User: The target, an ATP-binding protein from Bacteroidota, has this sequence: MDEQHIILSFKGEISKELLTSIYSIMEVRMDKAREELQRKKKMYNILVESLQNIFHHLDDFEGNTEHSKTREAIFLVSFNKENGYEIHTGNYLYANQAESLRQKLEHINSMDAGQLKEYYRTKLNETSFSEKGGAGLGFIDMARKSGNKLDYKFHDGPGDLKFFTFSVRIN

The starting 66-residue minibinder is: DIRRIAGKLLVFFRRTGLQSDGEDDKKIKKIAKKLAKAFGLDDDDYKQVLDLAEANGADVSAFREN

Co-folded model of the target and the binder:
Amino acid sequence: MDEQHIILSFKGEISKELLTSIYSIMEVRMDKAREELQRKKKMYNILVESLQNIFHHLDDFEGNTEHSKTREAIFLVSFNKENGYEIHTGNYLYANQAESLRQKLEHINSMDAGQLKEYYRTKLNETSFSEKGGAGLGFIDMARKSGNKLDYKFHDGPGDLKFFTFSVRIN
Amino acid sequence: DIRRIAGKLLVFFRRTGLQSDGEDDKKIKKIAKKLAKAFGLDDDDYKQVLDLAEANGADVSAFREN
Repeated sequence: MDEQHIILSFKGEISKELLTSIYSIMEVRMDKAREELQRKKKMYNILVESLQNIFHHLDDFEGNTEHSKTREAIFLVSFNKENGYEIHTGNYLYANQAESLRQKLEHINSMDAGQLKEYYRTKLNETSFSEKGGAGLGFIDMARKSGNKLDYKFHDGPGDLKFFTFSVRIN
Repeated sequence: DIRRIAGKLLVFFRRTGLQSDGEDDKKIKKIAKKLAKAFGLDDDDYKQVLDLAEANGADVSAFREN
């Protein structure tokens, strides 16, 4: 009947309570579905990376008091029995950052599995501790662990903002 | 890679770390342990992750074992 099932959907300002709720809901859902250990590990890794990406972009707006919209994000997880989980995120970013990010994502999507493995290893060795949790490594790791191309779009926002949407499938 | 995992979890520790609330501390500690297990960490590795996070400004007291 329904092929896609929404497991959780959030829109708004991400709080500490929301973050802990996301992890708790996903734990309960995967336990009830009796998911294999390896799929659970992949899911937790990608959940951590996608949430970290959102927070990195929100940190770029730290100190911005213009509009509450700049602190809004979208986080959605869906499940399809045949295709697995999908994680969708959305967040604002400055337009001058969007072109740089687009080029990084195009680069990641141009690589095969072997190239991604080597690229990740190189970036990991070059990266300081504070940057090891950064969005650049996160996107590379998500592409590598999912085995899927990253799906993304940039939508026009108010002023000098773009709304960045991102999704990844976990088979 | 302990350093990569510590970096991944640094935001989680900073955003969810609590200094004194027993109920919230138990819930968040349990989540952190499940994440560590998912990343393949044993107890010694997890202690090292907490040490690295603390050295980088996170309050990890809620996640420590007594």

Where do they meet?

Model: The binder's first two helices cover a largely helical target surface, including hydrophobic Y23, Y44, V48 and F55, charged E49 and D141, and the loop residue F129. All structures and binding effects here are model predictions, not experimental findings.

User: Binder G7 has a backbone hydrogen bond to target Q52, and binder K8 forms salt bridges with target E49 and D141. Tell me whether G7Y/K8I gains or loses predicted affinity.

Model: It loses predicted affinity, and no reliable pose emerges. Removing the lysine's charge or crowding in a tyrosine could be responsible.

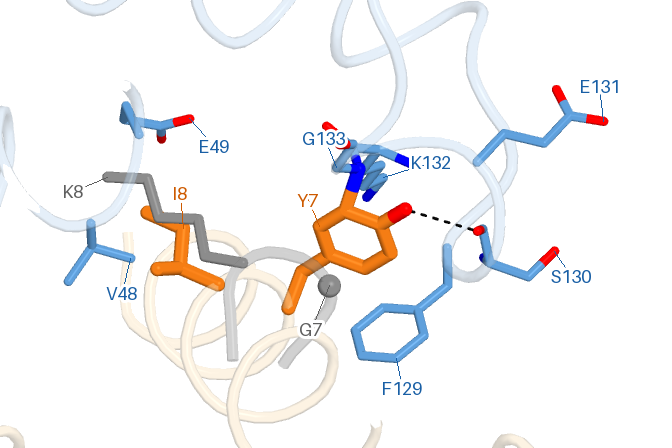
G7Y/K8I near target V48, E49 and F129, with old side chains gray, new ones orange and target residues blue. Only one of the repeated predictions is pictured each time, with dashes for its possible hydrogen bonds; the description keeps to bonds found in a majority of the models.

User: Binder R15 touches target F55 and pairs with D59, while loop residue L18 has no steady partner. Does R15L/L18Q strengthen binding?

Model: Yes, predicted binding strengthens, making this the working design. L15 nestles against target L19 and F55, and Q18 makes a backbone hydrogen bond with target K16, which also gains other polar partners. Leucine plausibly suits that greasy patch, though either change could explain the gain.

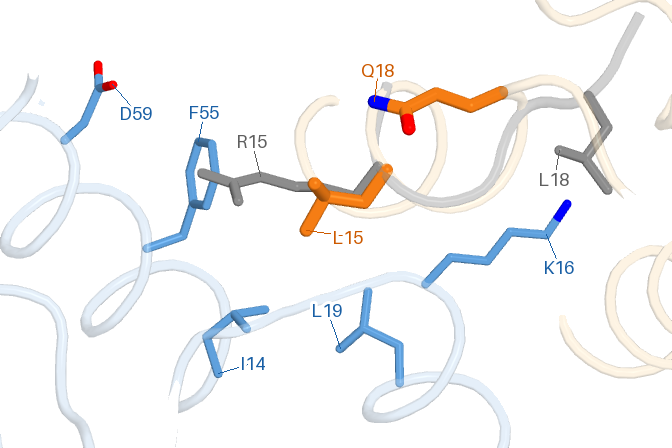
R15L/L18Q with target K16, L19, F55 and D59.

User: Binder K37, in helix 2, only grazes target K41. Should K37F be considered a gain-of-binding variant?

Model: Yes, it gains predicted binding and joins the working design. The ring lies against target L37 and K41, probably burying nonpolar surface that the lysine leaves exposed.

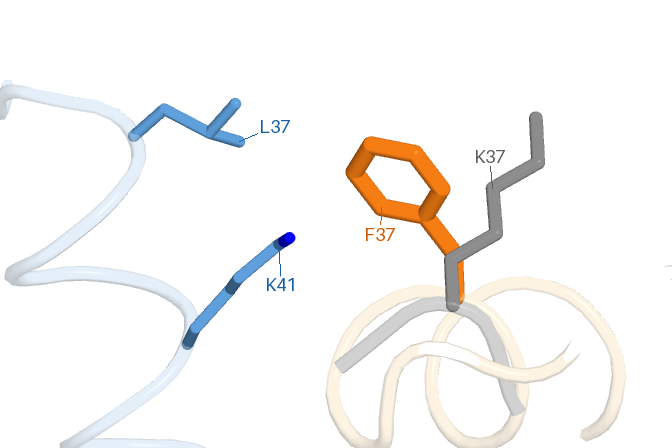
K37F beside target L37 and K41.

User: Binder L15 rests on target L19 and F55. True or false: relative to the working design, L15F would favor binding.

Model: False; it is predicted to disfavor binding strongly. The ring also reaches target I14, S15 and K16, but binder R4 loses its salt bridge to target D141. A rigid ring may push the helix out of position.

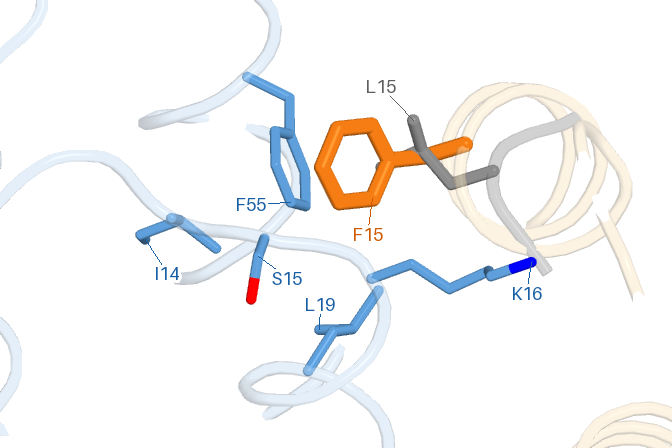
L15F among target I14, S15, K16, L19 and F55.

User: Binder F12 meets target Y23, and binder F37 meets target L37 and K41. Does F12Y/F37H reduce affinity?

Model: Yes, predicted affinity drops sharply. Y12 adds contact with target L19, but H37 finds no lasting partner. Both changes add polarity, which may be costly on nonpolar surfaces.

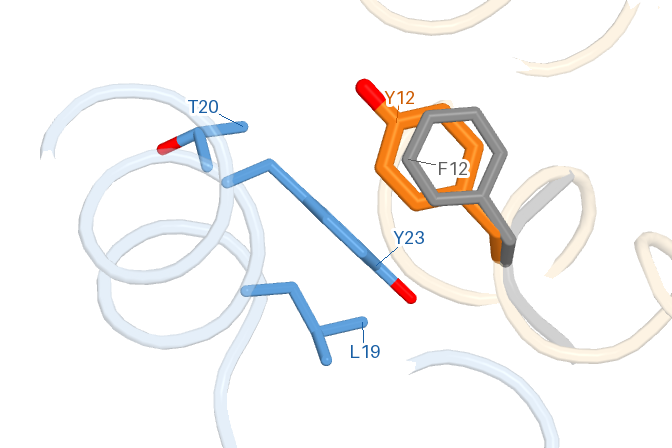
F12Y near target L19, T20 and Y23.

User: Binder D1 touches target L124, and binder I31 sits against target T20 and Y23. Is binding lost with D1E/I31T?

Model: Yes, predicted binding declines steeply. E1 disengages, and T31 keeps only target Y23. The smaller, polar threonine may fill that spot poorly, but the two effects aren't separated.

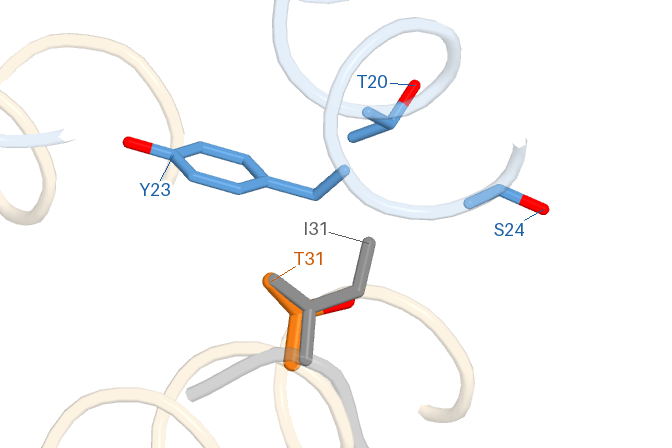
I31T with target T20, Y23 and S24.

User: Binder I28 contacts target K16, and binder F39 covers target N45 and V48. Tell me whether I28K/F39L gains or loses affinity.

Model: It loses affinity in the prediction. K28 has no stable contact, and L39 no longer reaches target V48. Placing a positive charge near target K16 may be the problem.

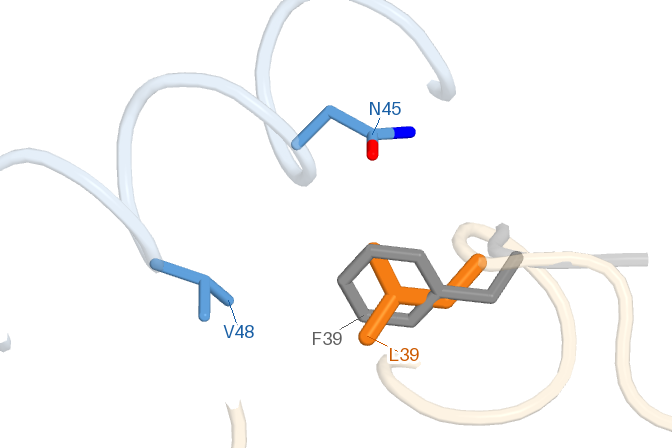
F39L beside target N45 and V48.

User: Binder K8 pairs with target E49 and D141, and binder F37 leans on target L37 and K41. Does K8Y/F37L strengthen binding?

Model: No, predicted binding gets much weaker, with no dependable pose. Tyrosine cannot replace those salt bridges, a likely cost, although F37L may contribute.

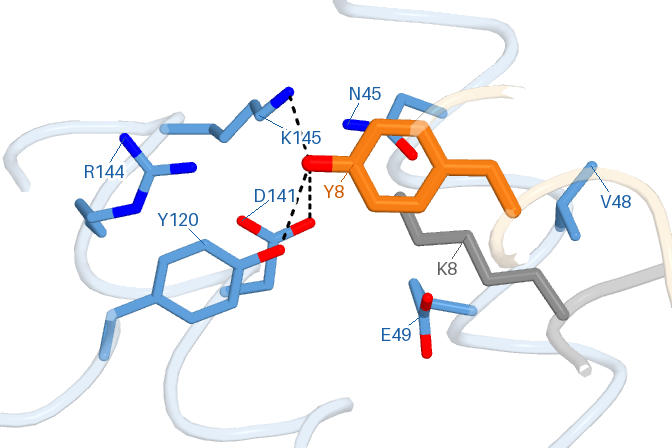
K8Y near target N45, E49, D141 and K145.

User: Binder G7 bonds to target Q52 through the backbone, A38 touches target K41, Y44 and N45, and F39 meets target N45 and V48. Should G7Q/A38F/F39L be considered a gain-of-binding variant?

Model: Yes, it gains predicted binding, and all three changes enter the working design. Q7 keeps the Q52 bond and adds a hydrogen bond to target F129's backbone. F38 extends to target L37 and K40, while L39 retains only N45. The larger side chains at 7 and 38 plausibly fill unused space, but no change is tested alone.

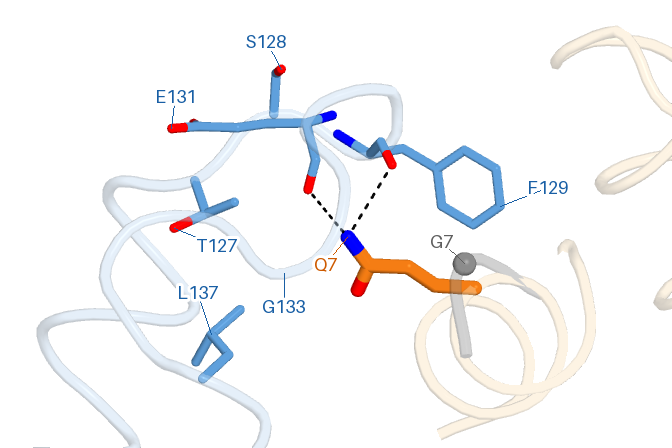
G7Q beside target T127, S128 and F129.

User: Binder I28 brushes target K16 and T20, and binder L35 sits among target Y23, Y44 and V48. True or false: I28V/L35Y would favor binding.

Model: False; predicted binding is far weaker. V28 just skims target T20. Y35 adds a hydrogen bond to target Y23's backbone, yet helix 1 loses contacts with target F129 and L19. The tyrosine may be too bulky for this pocket.

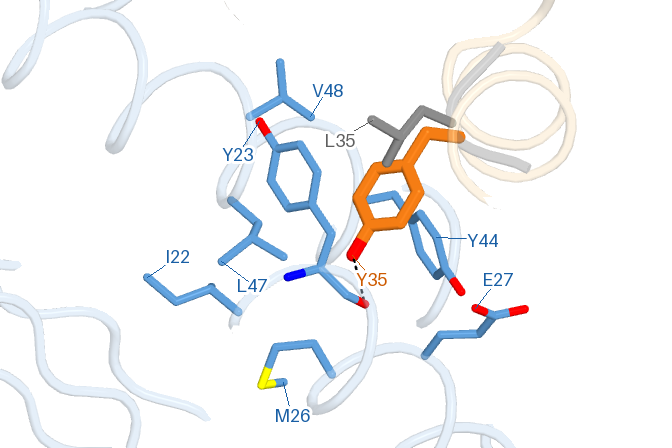
L35Y among target Y23, Y44 and V48.

User: Binder R3 touches target F129, V11 touches target Q52 and F55, and L15 touches target L19 and F55. Does R3K/V11L/L15M reduce affinity?

Model: No, predicted affinity stays about the same, so the working design stands. Those contacts survive, with L11 adding target L51 and M15 adding target I14 and S15. These conservative swaps seem to do much the same job.

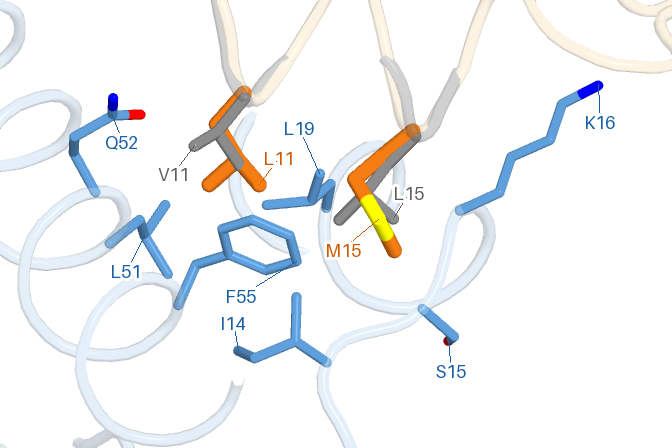
V11L and L15M near target L19, L51, Q52 and F55.

User: With R3 left alone, and binder V11 and L15 still flanking target F55, is binding lost with V11L/L15M?

Model: No, predicted binding is roughly preserved, and the pair isn't kept. M15 again reaches target I14 and S15, while binder Q7 loses its hydrogen bond to target F129. Flexible methionine may adapt where phenylalanine cannot.

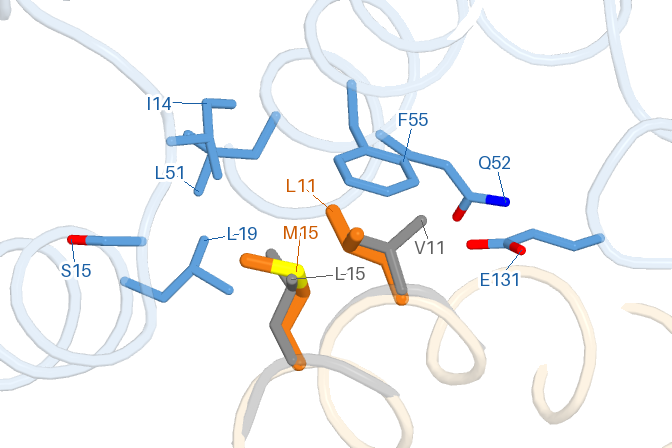
V11L/L15M with target I14, L19, Q52 and F55.

User: Binder K8 hydrogen-bonds to target N45 and pairs with E49 and D141, though it lies near positive K145. Tell me whether K8N gains or loses affinity.

Model: It loses predicted affinity. N8 touches target V48 and hydrogen-bonds to E49, but the salt bridges disappear. This lone change suggests that they outweigh any repulsion from K145.

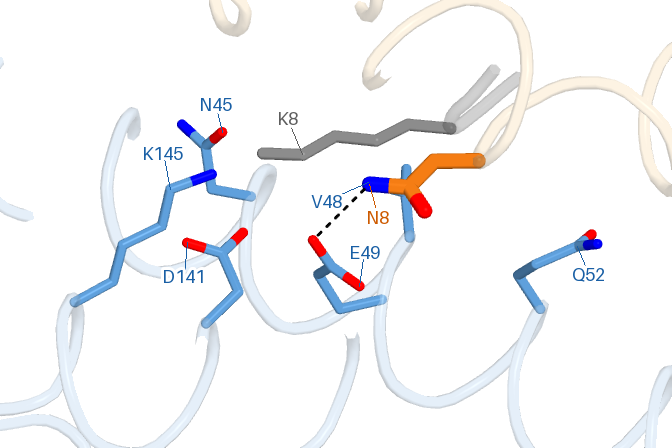
K8N near target V48, E49, D141 and K145.

User: Binder I31 rests against target T20 and Y23. Does I31N strengthen binding?

Model: No, predicted binding gets much weaker. N31 leaves target Y23 and makes only glancing contact with T20 and S24. As the threonine variant hints, this position appears to need hydrophobic bulk.

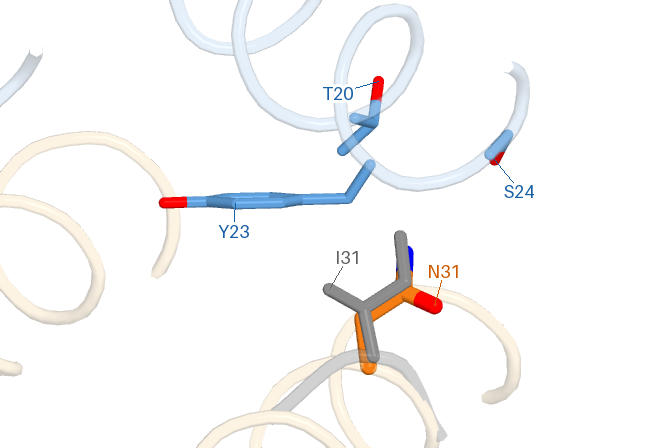
I31N with target T20, Y23 and S24.

User: Binder L10 lies against target F129. Should L10F be considered a gain-of-binding variant?

Model: No, it is about neutral in the prediction and isn't kept. F10 meets the same target residue, so the ring apparently offers little beyond leucine.

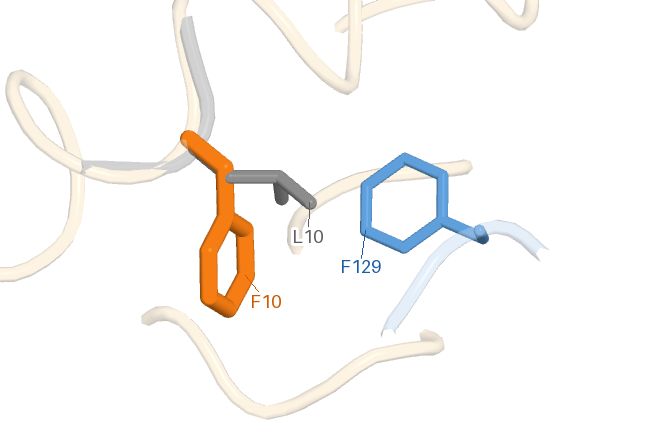
L10F beside target F129.

User: Binder R4 engages target E49, Y120, L124 and L137. L35 contacts target Y23, Y44 and V48, and F38 spans target L37 to N45. True or false: R4K/L35M/F38L would favor binding.

Model: False; it would strongly disfavor predicted binding, and no trustworthy pose remains. Lysine lacks arginine's broad hydrogen-bonding group, and leucine covers less than phenylalanine, but the cause can't be assigned.

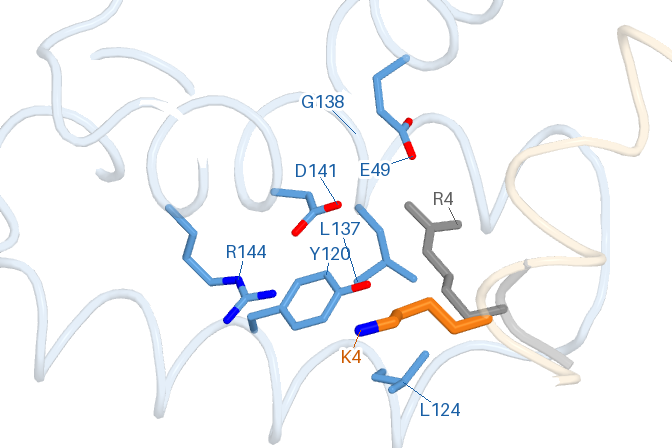
R4K among target E49, Y120, L124 and L137.

User: Binder L10 touches target F129, and binder T16 touches target K16. Does L10H/T16F reduce affinity?

Model: Yes, it greatly reduces predicted affinity. H10 adds target E131, and F16 reaches target L19, which binder L15 loses. The new ring may displace that leucine, though the contacts don't settle it.

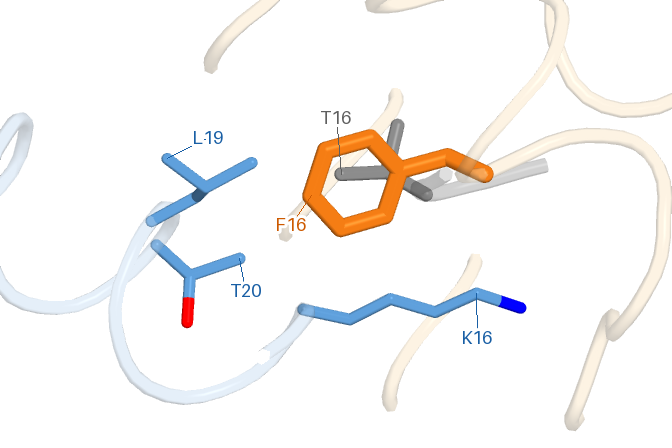
T16F near target K16, L19 and T20.

User: Which design comes out best overall?

Model: The one carrying G7Q/R15L/L18Q/K37F/A38F/F39L, which has a confidently modelled interface and is predicted to bind far better than the start: DIRRIAQKLLVFFRLTGQQSDGEDDKKIKKIAKKLAFFLGLDDDDYKQVLDLAEANGADVSAFREN

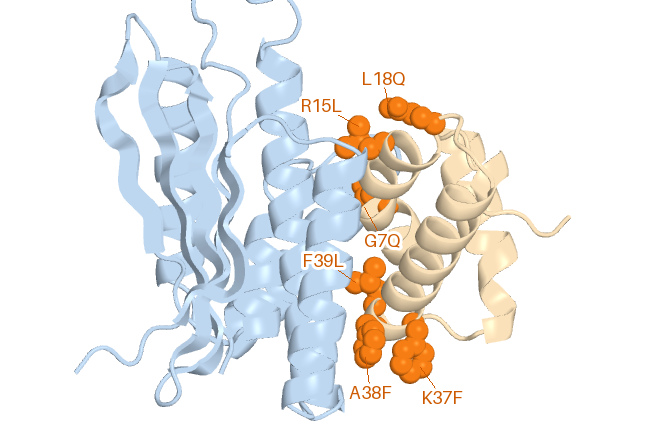
The final complex, with the target pale blue, the binder pale orange and the changed side chains as orange spheres.

User: What does this target want from a binder?

Model: The predictions favor a hydrophobic core with charged anchors. Binder helix 1 offers K8 to target E49 and D141, and R4 to target E49 and Y120. It also places F12 against target Y23, and aliphatic side chains at 11 and 15 against target F55. Helix 2 supplies I31 and L35 around target Y23, and phenylalanine at 37 toward target L37. Binder Q7 and F38 also look favorable, though they arrive together with L39.

The clearest things to avoid are a neutral residue at binder position 8, a small polar one at 31 and a rigid ring at 15. Combined changes also caution against tyrosine at 35 and added polarity at 12 or 37. Touching more target residues does not by itself improve predicted binding.